The binder, a nanobody, covered a mostly helical surface of the symmetrical bis(5'-nucleosyl)-tetraphosphatase from Peptoniphilus. Acidic and basic side chains there lay alongside hydrophobic ones, next to a loop carrying a proline.

Target sequence: MEDQKNEIISIVGEKRYEHILRVRDVAIDLAKNYNISVEKAEIAAYYHDCAKATTQDKIYELCKKYGLKLSYKMQKAPKIIHAPLGAIIANKKFGIEDKDILNAIKYHTTGRENMSMLEKIIFVSDYIEPNRKFDGIDEIRKLAFENIDIALYKSLNNMIGYLLLKDEYIVSDTIGARNYIMEKYKWENSLKHL

Starting nanobody: DVQLVESGGGLVQPGGSLRLSCAASESISKRYSMAWYRQGPGEQRELVAVITSNGRTYYADSVKGRFTISRDNAKNMVYLLMSNLRPEDTAVYYCNRWAARPWGQGTQVTVSS

Computed backbone of the complex, before any changes:
Amino acid sequence: MEDQKNEIISIVGEKRYEHILRVRDVAIDLAKNYNISVEKAEIAAYYHDCAKATTQDKIYELCKKYGLKLSYKMQKAPKIIHAPLGAIIANKKFGIEDKDILNAIKYHTTGRENMSMLEKIIFVSDYIEPNRKFDGIDEIRKLAFENIDIALYKSLNNMIGYLLLKDEYIVSDTIGARNYIMEKYKWENSLKHL
Amino acid sequence: DVQLVESGGGLVQPGGSLRLSCAASESISKRYSMAWYRQGPGEQRELVAVITSNGRTYYADSVKGRFTISRDNAKNMVYLLMSNLRPEDTAVYYCNRWAARPWGQGTQVTVSS
Repeated sequence: MEDQKNEIISIVGEKRYEHILRVRDVAIDLAKNYNISVEKAEIAAYYHDCAKATTQDKIYELCKKYGLKLSYKMQKAPKIIHAPLGAIIANKKFGIEDKDILNAIKYHTTGRENMSMLEKIIFVSDYIEPNRKFDGIDEIRKLAFENIDIALYKSLNNMIGYLLLKDEYIVSDTIGARNYIMEKYKWENSLKHL
Repeated sequence: DVQLVESGGGLVQPGGSLRLSCAASESISKRYSMAWYRQGPGEQRELVAVITSNGRTYYADSVKGRFTISRDNAKNMVYLLMSNLRPEDTAVYYCNRWAARPWGQGTQVTVSS
């Protein structure tokens, strides 16, 4: 991974690289806490933003270079593009073949229904890393170590609420991710109370 | 049983320095990121500094350039060196695993002329 530092900085810049390291540090802590592969969490976090070039035009150039066609949702919400693009680049440029790692990269901006533990860890790590600032972040950070599903649910709700406030496009993947957790949690609680 | 013991607080004049110490169990001090928090009178508890297991550090904007977090893994100690202290730094300071609870007793820092 340290071998790739200069290549990643050349794409994302030094400021984004420092964000990547902060996300990696949180992902390592969460992987230890939940007894999942620290190595996979470190790799997924390290490459999660590898396609987040400094300008949108550069991101579009990478899309052409790596063969990512822009779907309707990507055209309406361009900020999500770097995640699926990043999975392609992680695979083709950096040799990452583990599908759980690639999916954690691919879905780290939107989420999806039925996320793996690694996917949840990367999503939440990106949302709570030490430089993030928003009301309620400390509670989400605490919940991340107690119940990753609750932290993820609150993170998704905050993201959806922010997008509504800004009158921005909300991709259905994020709604699906949020509702999947809500239904799973309420279903289990209903059954356990019998 | 995991214990976190903060010490080194006290009364200091503006512009002064203090070093806070945190004795933590080996099970958390080497394995996880460690943090200092503070809570001023009538205020919410806030994150001050973080040090990761790899030695990377992160600081609140209000203390950046004045405070230094460090770790001695051989002694299971985490430190907060506070310099150029201001009255606004007056608070109870707490050490813990980053993002974790519950909180210990903390150590009082009072910056007053």

All the structures and binding outcomes described here were predicted by computation, and none was measured. Residues are numbered sequentially along each chain, without an antibody numbering scheme. Every replacement was made in the binder, on the running best, which at first was the starting design.

## Candidate 1: positions 33 and 58

The first candidate combined S to V at position 33 with Y to L at position 58. In CDR1, S33 had hydrogen-bonded to target D29, while Y58 in CDR2 had rested against target R22 and P130 and hydrogen-bonded to D25. Predicted affinity was far lower, and no reliable pose emerged. Both replacements removed a hydroxyl, so lost hydrogen bonds may have contributed.

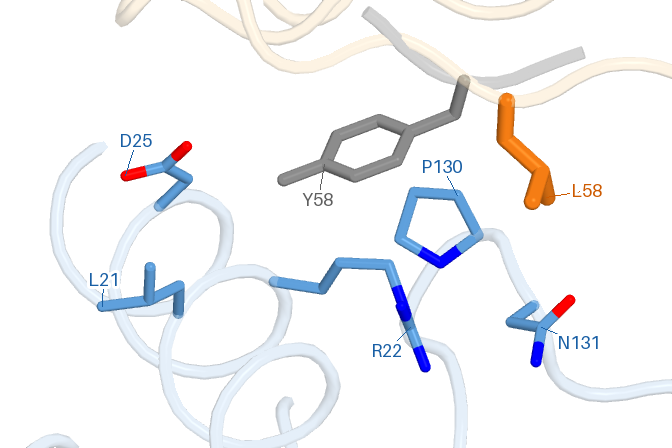
Y to L at position 58, with the old side chain gray, the new one orange, and target residues including R22, D25 and P130 blue. Each close-up shows one of several predicted models, with close polar atoms joined by dashes; the text follows the consensus of the predictions, so the two can differ.

## Candidate 2: positions 32 and 52

Next came Y to D at position 32 (CDR1) and T to R at position 52 (CDR2). Y32 had touched target D29, K32 and N33, and T52 had touched target D25. The modelled interaction got much weaker, leaving the binder's placement uncertain. An aspartate near target D29 could have been repelled, or the arginine may have been too long.

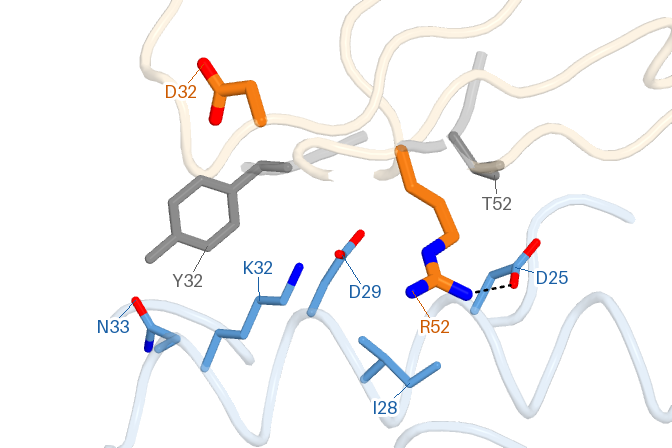
Y to D at position 32 and T to R at position 52, near target D25, D29 and K32.

## Candidate 3: positions 56 and 58

R to K at position 56 was paired with Y to T at position 58, both in CDR2. R56 had formed salt bridges with target E18 and D25 and touched L21; Y58 had met target R22, D25 and P130. This candidate was far inferior by the score and had no dependable pose. Since lysine kept the charge, the missing tyrosine seemed the likelier cause.

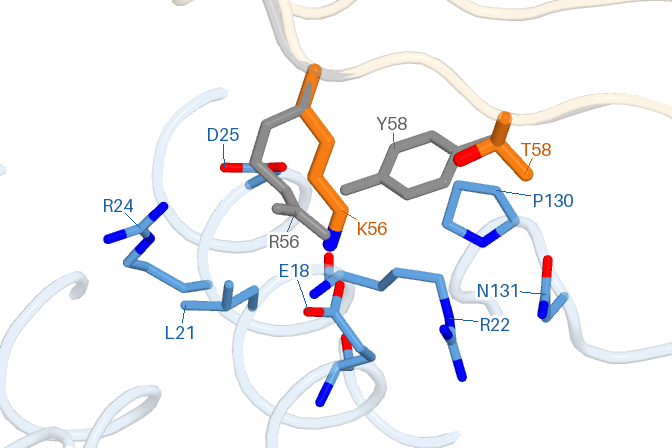
R to K at position 56 and Y to T at position 58, overlaid on the earlier pose beside target E18, D25 and P130.

## Candidate 4: position 52

A single replacement, T to F at position 52, changed a residue that had touched only target D25. Predicted affinity was higher, and this became the running best. F52 reached target V26 and P130 as well as D25, suggesting that the ring covered hydrophobic surface that threonine could not.

Elsewhere, binder L47 gained contact with target P130, and binder S53 gained hydrogen bonds to target D29 and K32. In CDR1, R31 lost its hydrogen bonds to target K32, and Y32 no longer touched target D29.

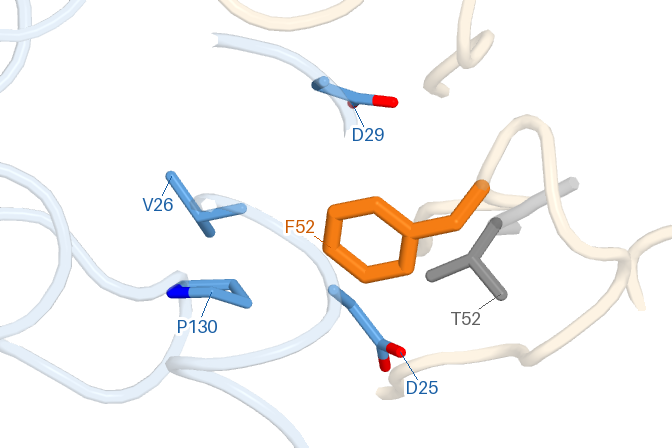
T to F at position 52, with target D25, V26, D29 and P130.

## Candidate 5: positions 33 and 58

This candidate carried S to Q at position 33 and Y to W at position 58. S33 had hydrogen-bonded to target D29. Y58 by then lay against target R22, P130 and N131, hydrogen-bonding to N131 and the P130 backbone. The modelled interaction got weaker.

Q33 touched target F145 instead of D29, while binder W98 and A99 both lost F145. W58 kept the bond to target N131 but lost R22 and the backbone bond. Either larger side chain may have disturbed the fit.

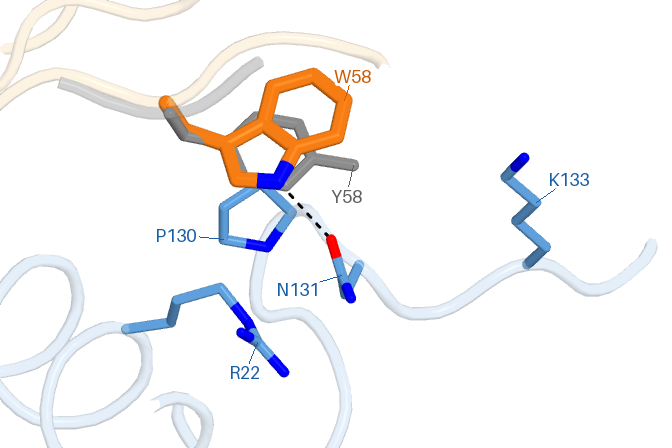
Y to W at position 58, with target R22, P130, N131 and K133.

## Candidate 6: positions 33 and 52

S to T at position 33 came with F to Y at position 52. The serine had bonded to target D29, and the phenylalanine had covered target D25, V26 and P130. By the score, the pair was far inferior. T33 kept the hydrogen bond, but Y52 touched target D29 in place of P130, and binder N54 lost a hydrogen bond to target D25. The added hydroxyl perhaps displaced the ring, though threonine could also have contributed.

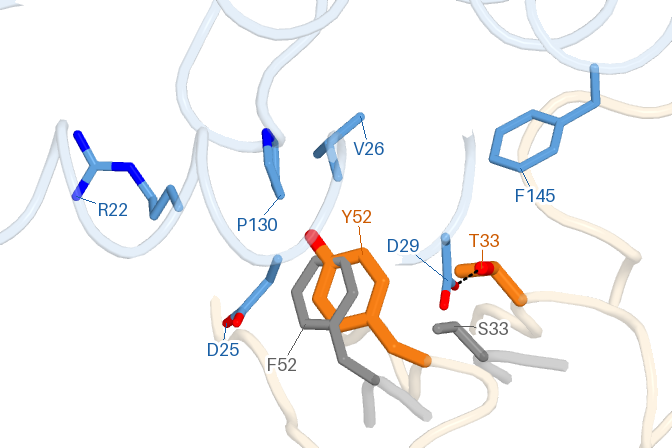
S to T at position 33 and F to Y at position 52, among target D25, V26, D29 and P130.

## Candidate 7: positions 56 and 58

The replacements were R to L at position 56 and Y to G at position 58. R56 had touched target L21 and paired with D25, while Y58 had engaged target R22, P130 and N131. Predicted affinity came out much lower, without a trustworthy pose. Removing the whole tyrosine side chain plausibly cost the binder its hold on the target loop.

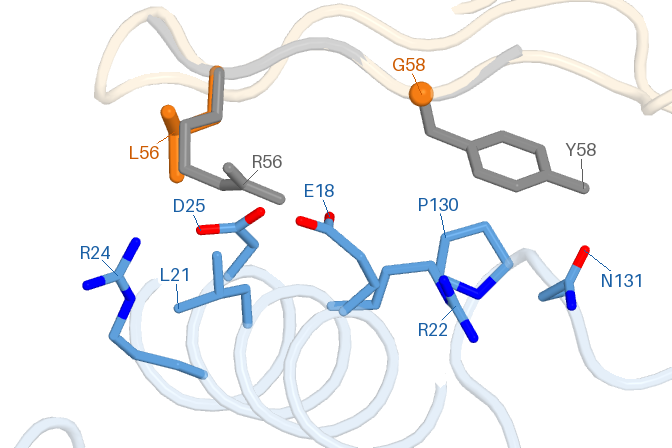
R to L at position 56 and Y to G at position 58, overlaid on the earlier pose near target R22, D25 and N131.

## Candidate 8: position 99

In CDR3, A to V at position 99 enlarged a residue lying against target R141 and F145. The result was inferior by the score. V99 kept both contacts, but neighbouring W98 lost target V26, so the extra bulk may have nudged the tryptophan aside.

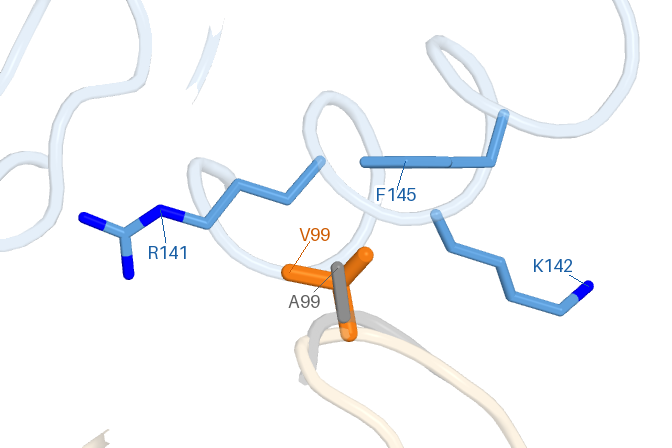
A to V at position 99, with target R141, K142 and F145.

## Candidate 9: position 52

F to L at position 52 put an aliphatic side chain where the ring had met target D25, V26 and P130. The modelled interaction became far weaker, and the binder could not be placed reliably. Hydrophobic character alone was apparently insufficient here.

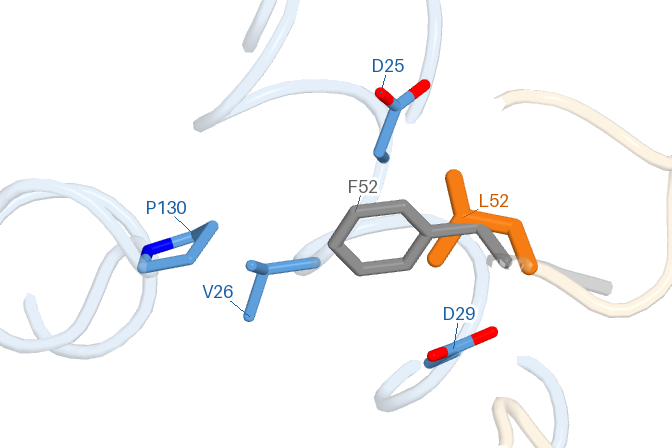
F to L at position 52, overlaid on the earlier pose with target D25, V26 and P130.

## Candidate 10: positions 53 and 56

S to Y at position 53 was combined with R to V at position 56. In CDR2, S53 had hydrogen-bonded to target D29 and K32, and R56 had contacted target L21 and D25. Predicted affinity was far lower. Y53 merely rested on target K32, and V56 on target D25. The two hydrogen bonds and the salt bridge were gone, a likely cost that could not be divided between the replacements.

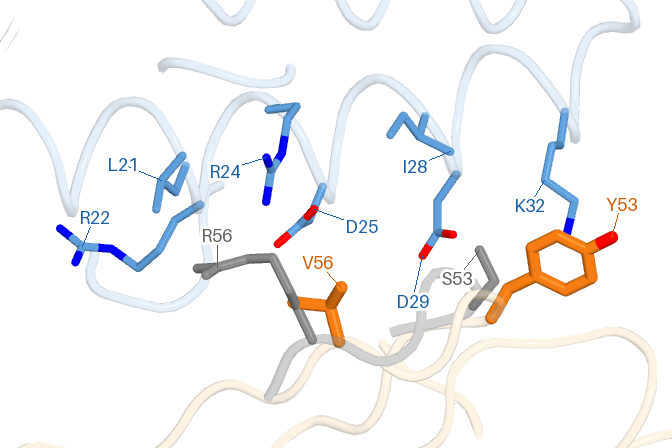
S to Y at position 53 and R to V at position 56, near target D25, D29 and K32.

## Candidate 11: position 54

N to Y at position 54 replaced a CDR2 amide that had hydrogen-bonded to target D25. The modelled interaction got weaker. Y54 lay against target I28 instead, and binder W98 lost target V26. The new packing apparently did not repay those losses.

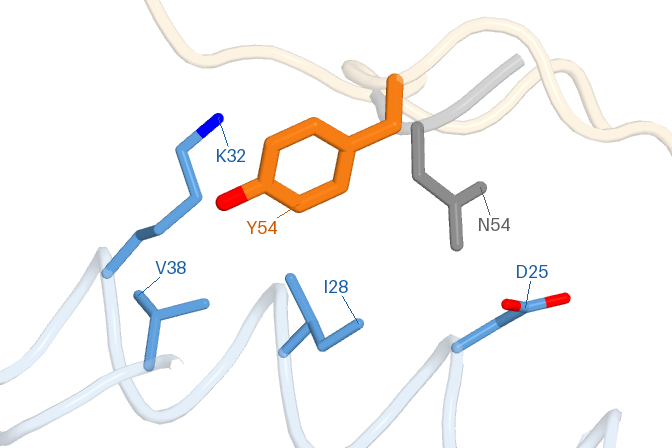
N to Y at position 54, with target D25, I28, K32 and V38.

## Candidate 12: position 54

N to Q at position 54 lengthened the same partner of target D25 by one carbon. Predicted affinity was essentially unchanged, and the running best kept N54. Glutamine preserved the hydrogen bond, suggesting that this bond mattered more than exact length.

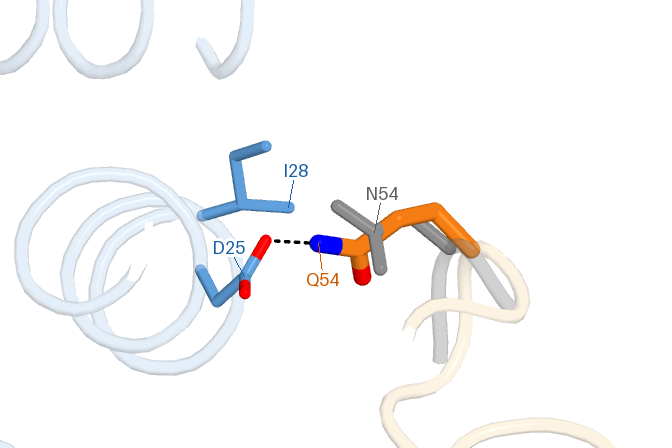
N to Q at position 54, with target D25 and I28.

## Candidate 13: positions 56 and 101

R to G at position 56 accompanied R to E at position 101 in CDR3. R56 had touched target L21 and formed a salt bridge with D25, close to the positive R24. R101 had lain against target K142. The modelled interaction got stronger, and both replacements entered the running best.

G56 only grazed target D25, E101 had no lasting target contact, and binder W98 gained target I128. Removing positive charge near target R24 and K142 may have relieved repulsion, although neither replacement was tested alone. The salt bridge was evidently dispensable in this combination.

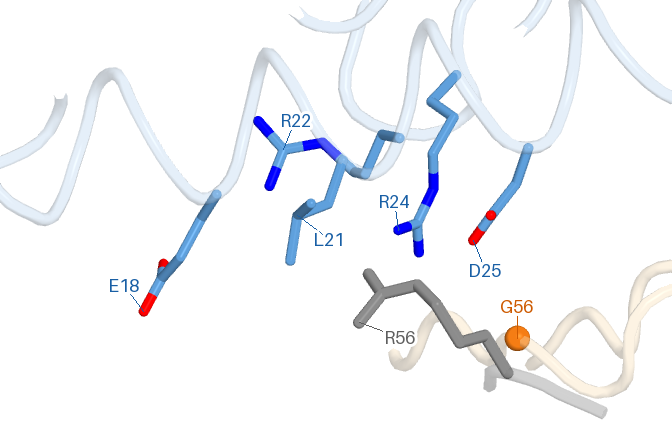
R to G at position 56, with target L21, R24 and D25.

## Candidate 14: position 52

F to I at position 52 exchanged the ring over target D25, V26 and P130 for a beta-branched side chain. The candidate was far inferior by the score and yielded no convincing pose. As with leucine, a branched aliphatic shape seemed a poor substitute for a flat ring.

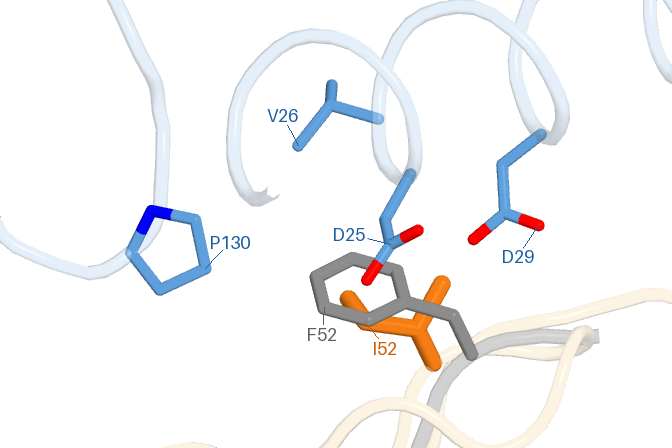
F to I at position 52, overlaid on the earlier pose beside target D25, V26 and P130.

## Candidate 15: positions 33 and 52

S to A at position 33 was joined by F to S at position 52. S33 had bonded to target D29, and F52 had spanned target D25, V26 and P130. Predicted affinity was lower. A33 hardly reached target D29 and S52 retained only target D25, although binder V50 picked up target P130. Losing the ring's hydrophobic contacts was a plausible cause.

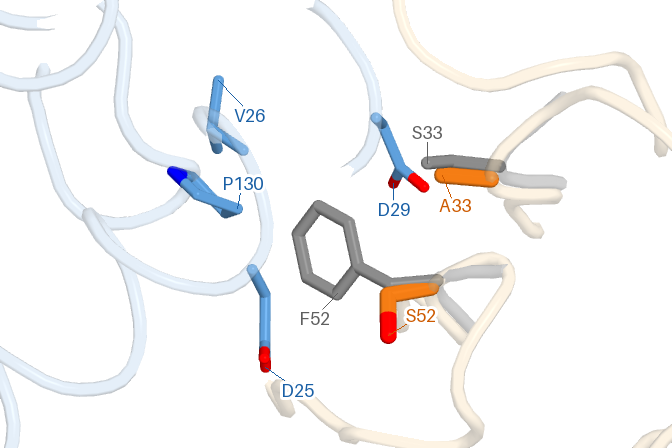
S to A at position 33 and F to S at position 52, with target D25, V26, D29 and P130.

## Candidate 16: positions 33 and 53

Here S to A at position 33 came with S to T at position 53. Both serines had hydrogen-bonded to target D29, and S53 also to target K32. The pair was superior by the score and was carried into the running best.

T53 kept both of its bonds and added packing and a backbone hydrogen bond to target D29. A33 only brushed that aspartate, and binder A99 lost target F145. Threonine's closer engagement may have made the hydroxyl at position 33 unnecessary, but the two effects were not separated.

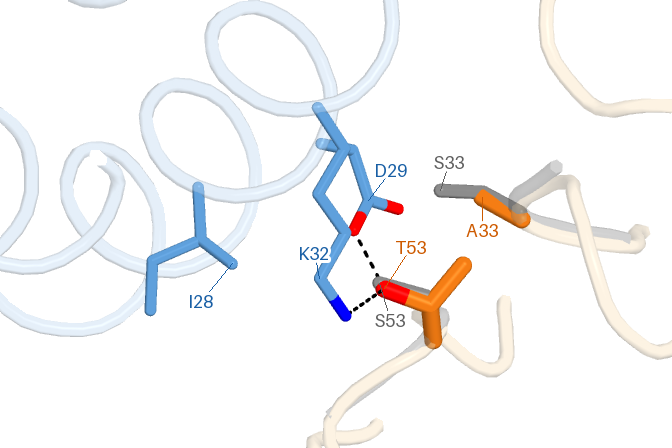
S to A at position 33 and S to T at position 53, with target I28, D29 and K32.

## Candidate 17: position 98

W to Q at position 98 changed the CDR3 residue that had contacted target V26, I128, P130, R141 and F145. The modelled interaction got far weaker, with no well-defined pose. A smaller, polar amide probably could not cover this largely hydrophobic patch as the indole had.

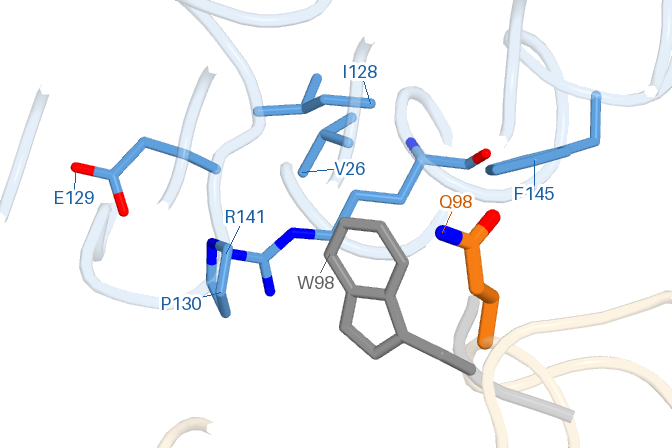
W to Q at position 98, overlaid on the earlier pose among target V26, I128, P130 and F145.

## The overall best and what the target favored

Candidate 16 was the overall best, far superior to the start by the score and with a confidently predicted interface. It differed from the start in carrying A33, F52, T53, G56 and E101.

Final nanobody: DVQLVESGGGLVQPGGSLRLSCAASESISKRYAMAWYRQGPGEQRELVAVIFTNGGTYYADSVKGRFTISRDNAKNMVYLLMSNLRPEDTAVYYCNRWAAEPWGQGTQVTVSS

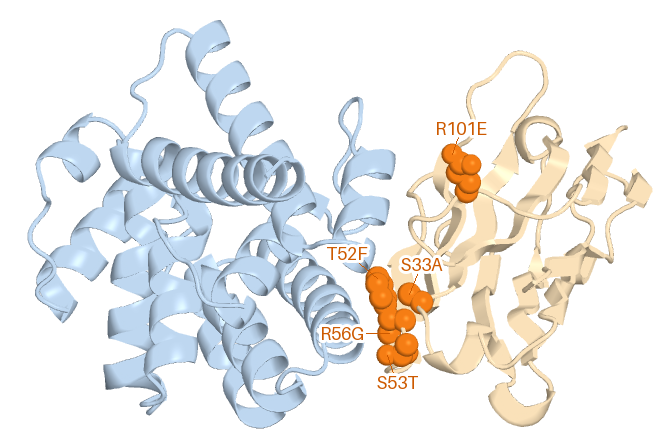
The whole final complex, with the target pale blue, the binder pale orange, and side chains that differ from the start as orange spheres.

The predictions favored three aromatic residues on the binder: F52 over target D25, V26, D29 and P130; Y58 against target R22 and P130, with a hydrogen bond to N131; and W98 across the patch around target I128 and F145. The case for Y58 was less direct, because it was only replaced in pairs.

Beside these, they favored polar CDR2 side chains: threonine at position 53 for target D29 and K32, and an amide at position 54 for target D25. Alanine suited position 99, next to target R141, and was accepted at position 33 alongside T53. The predictions argued against branched aliphatic residues at 52, tyrosine at 54, glutamine at 98, extra bulk at 99, and keeping the binder's pair of arginines near target R24 and K142.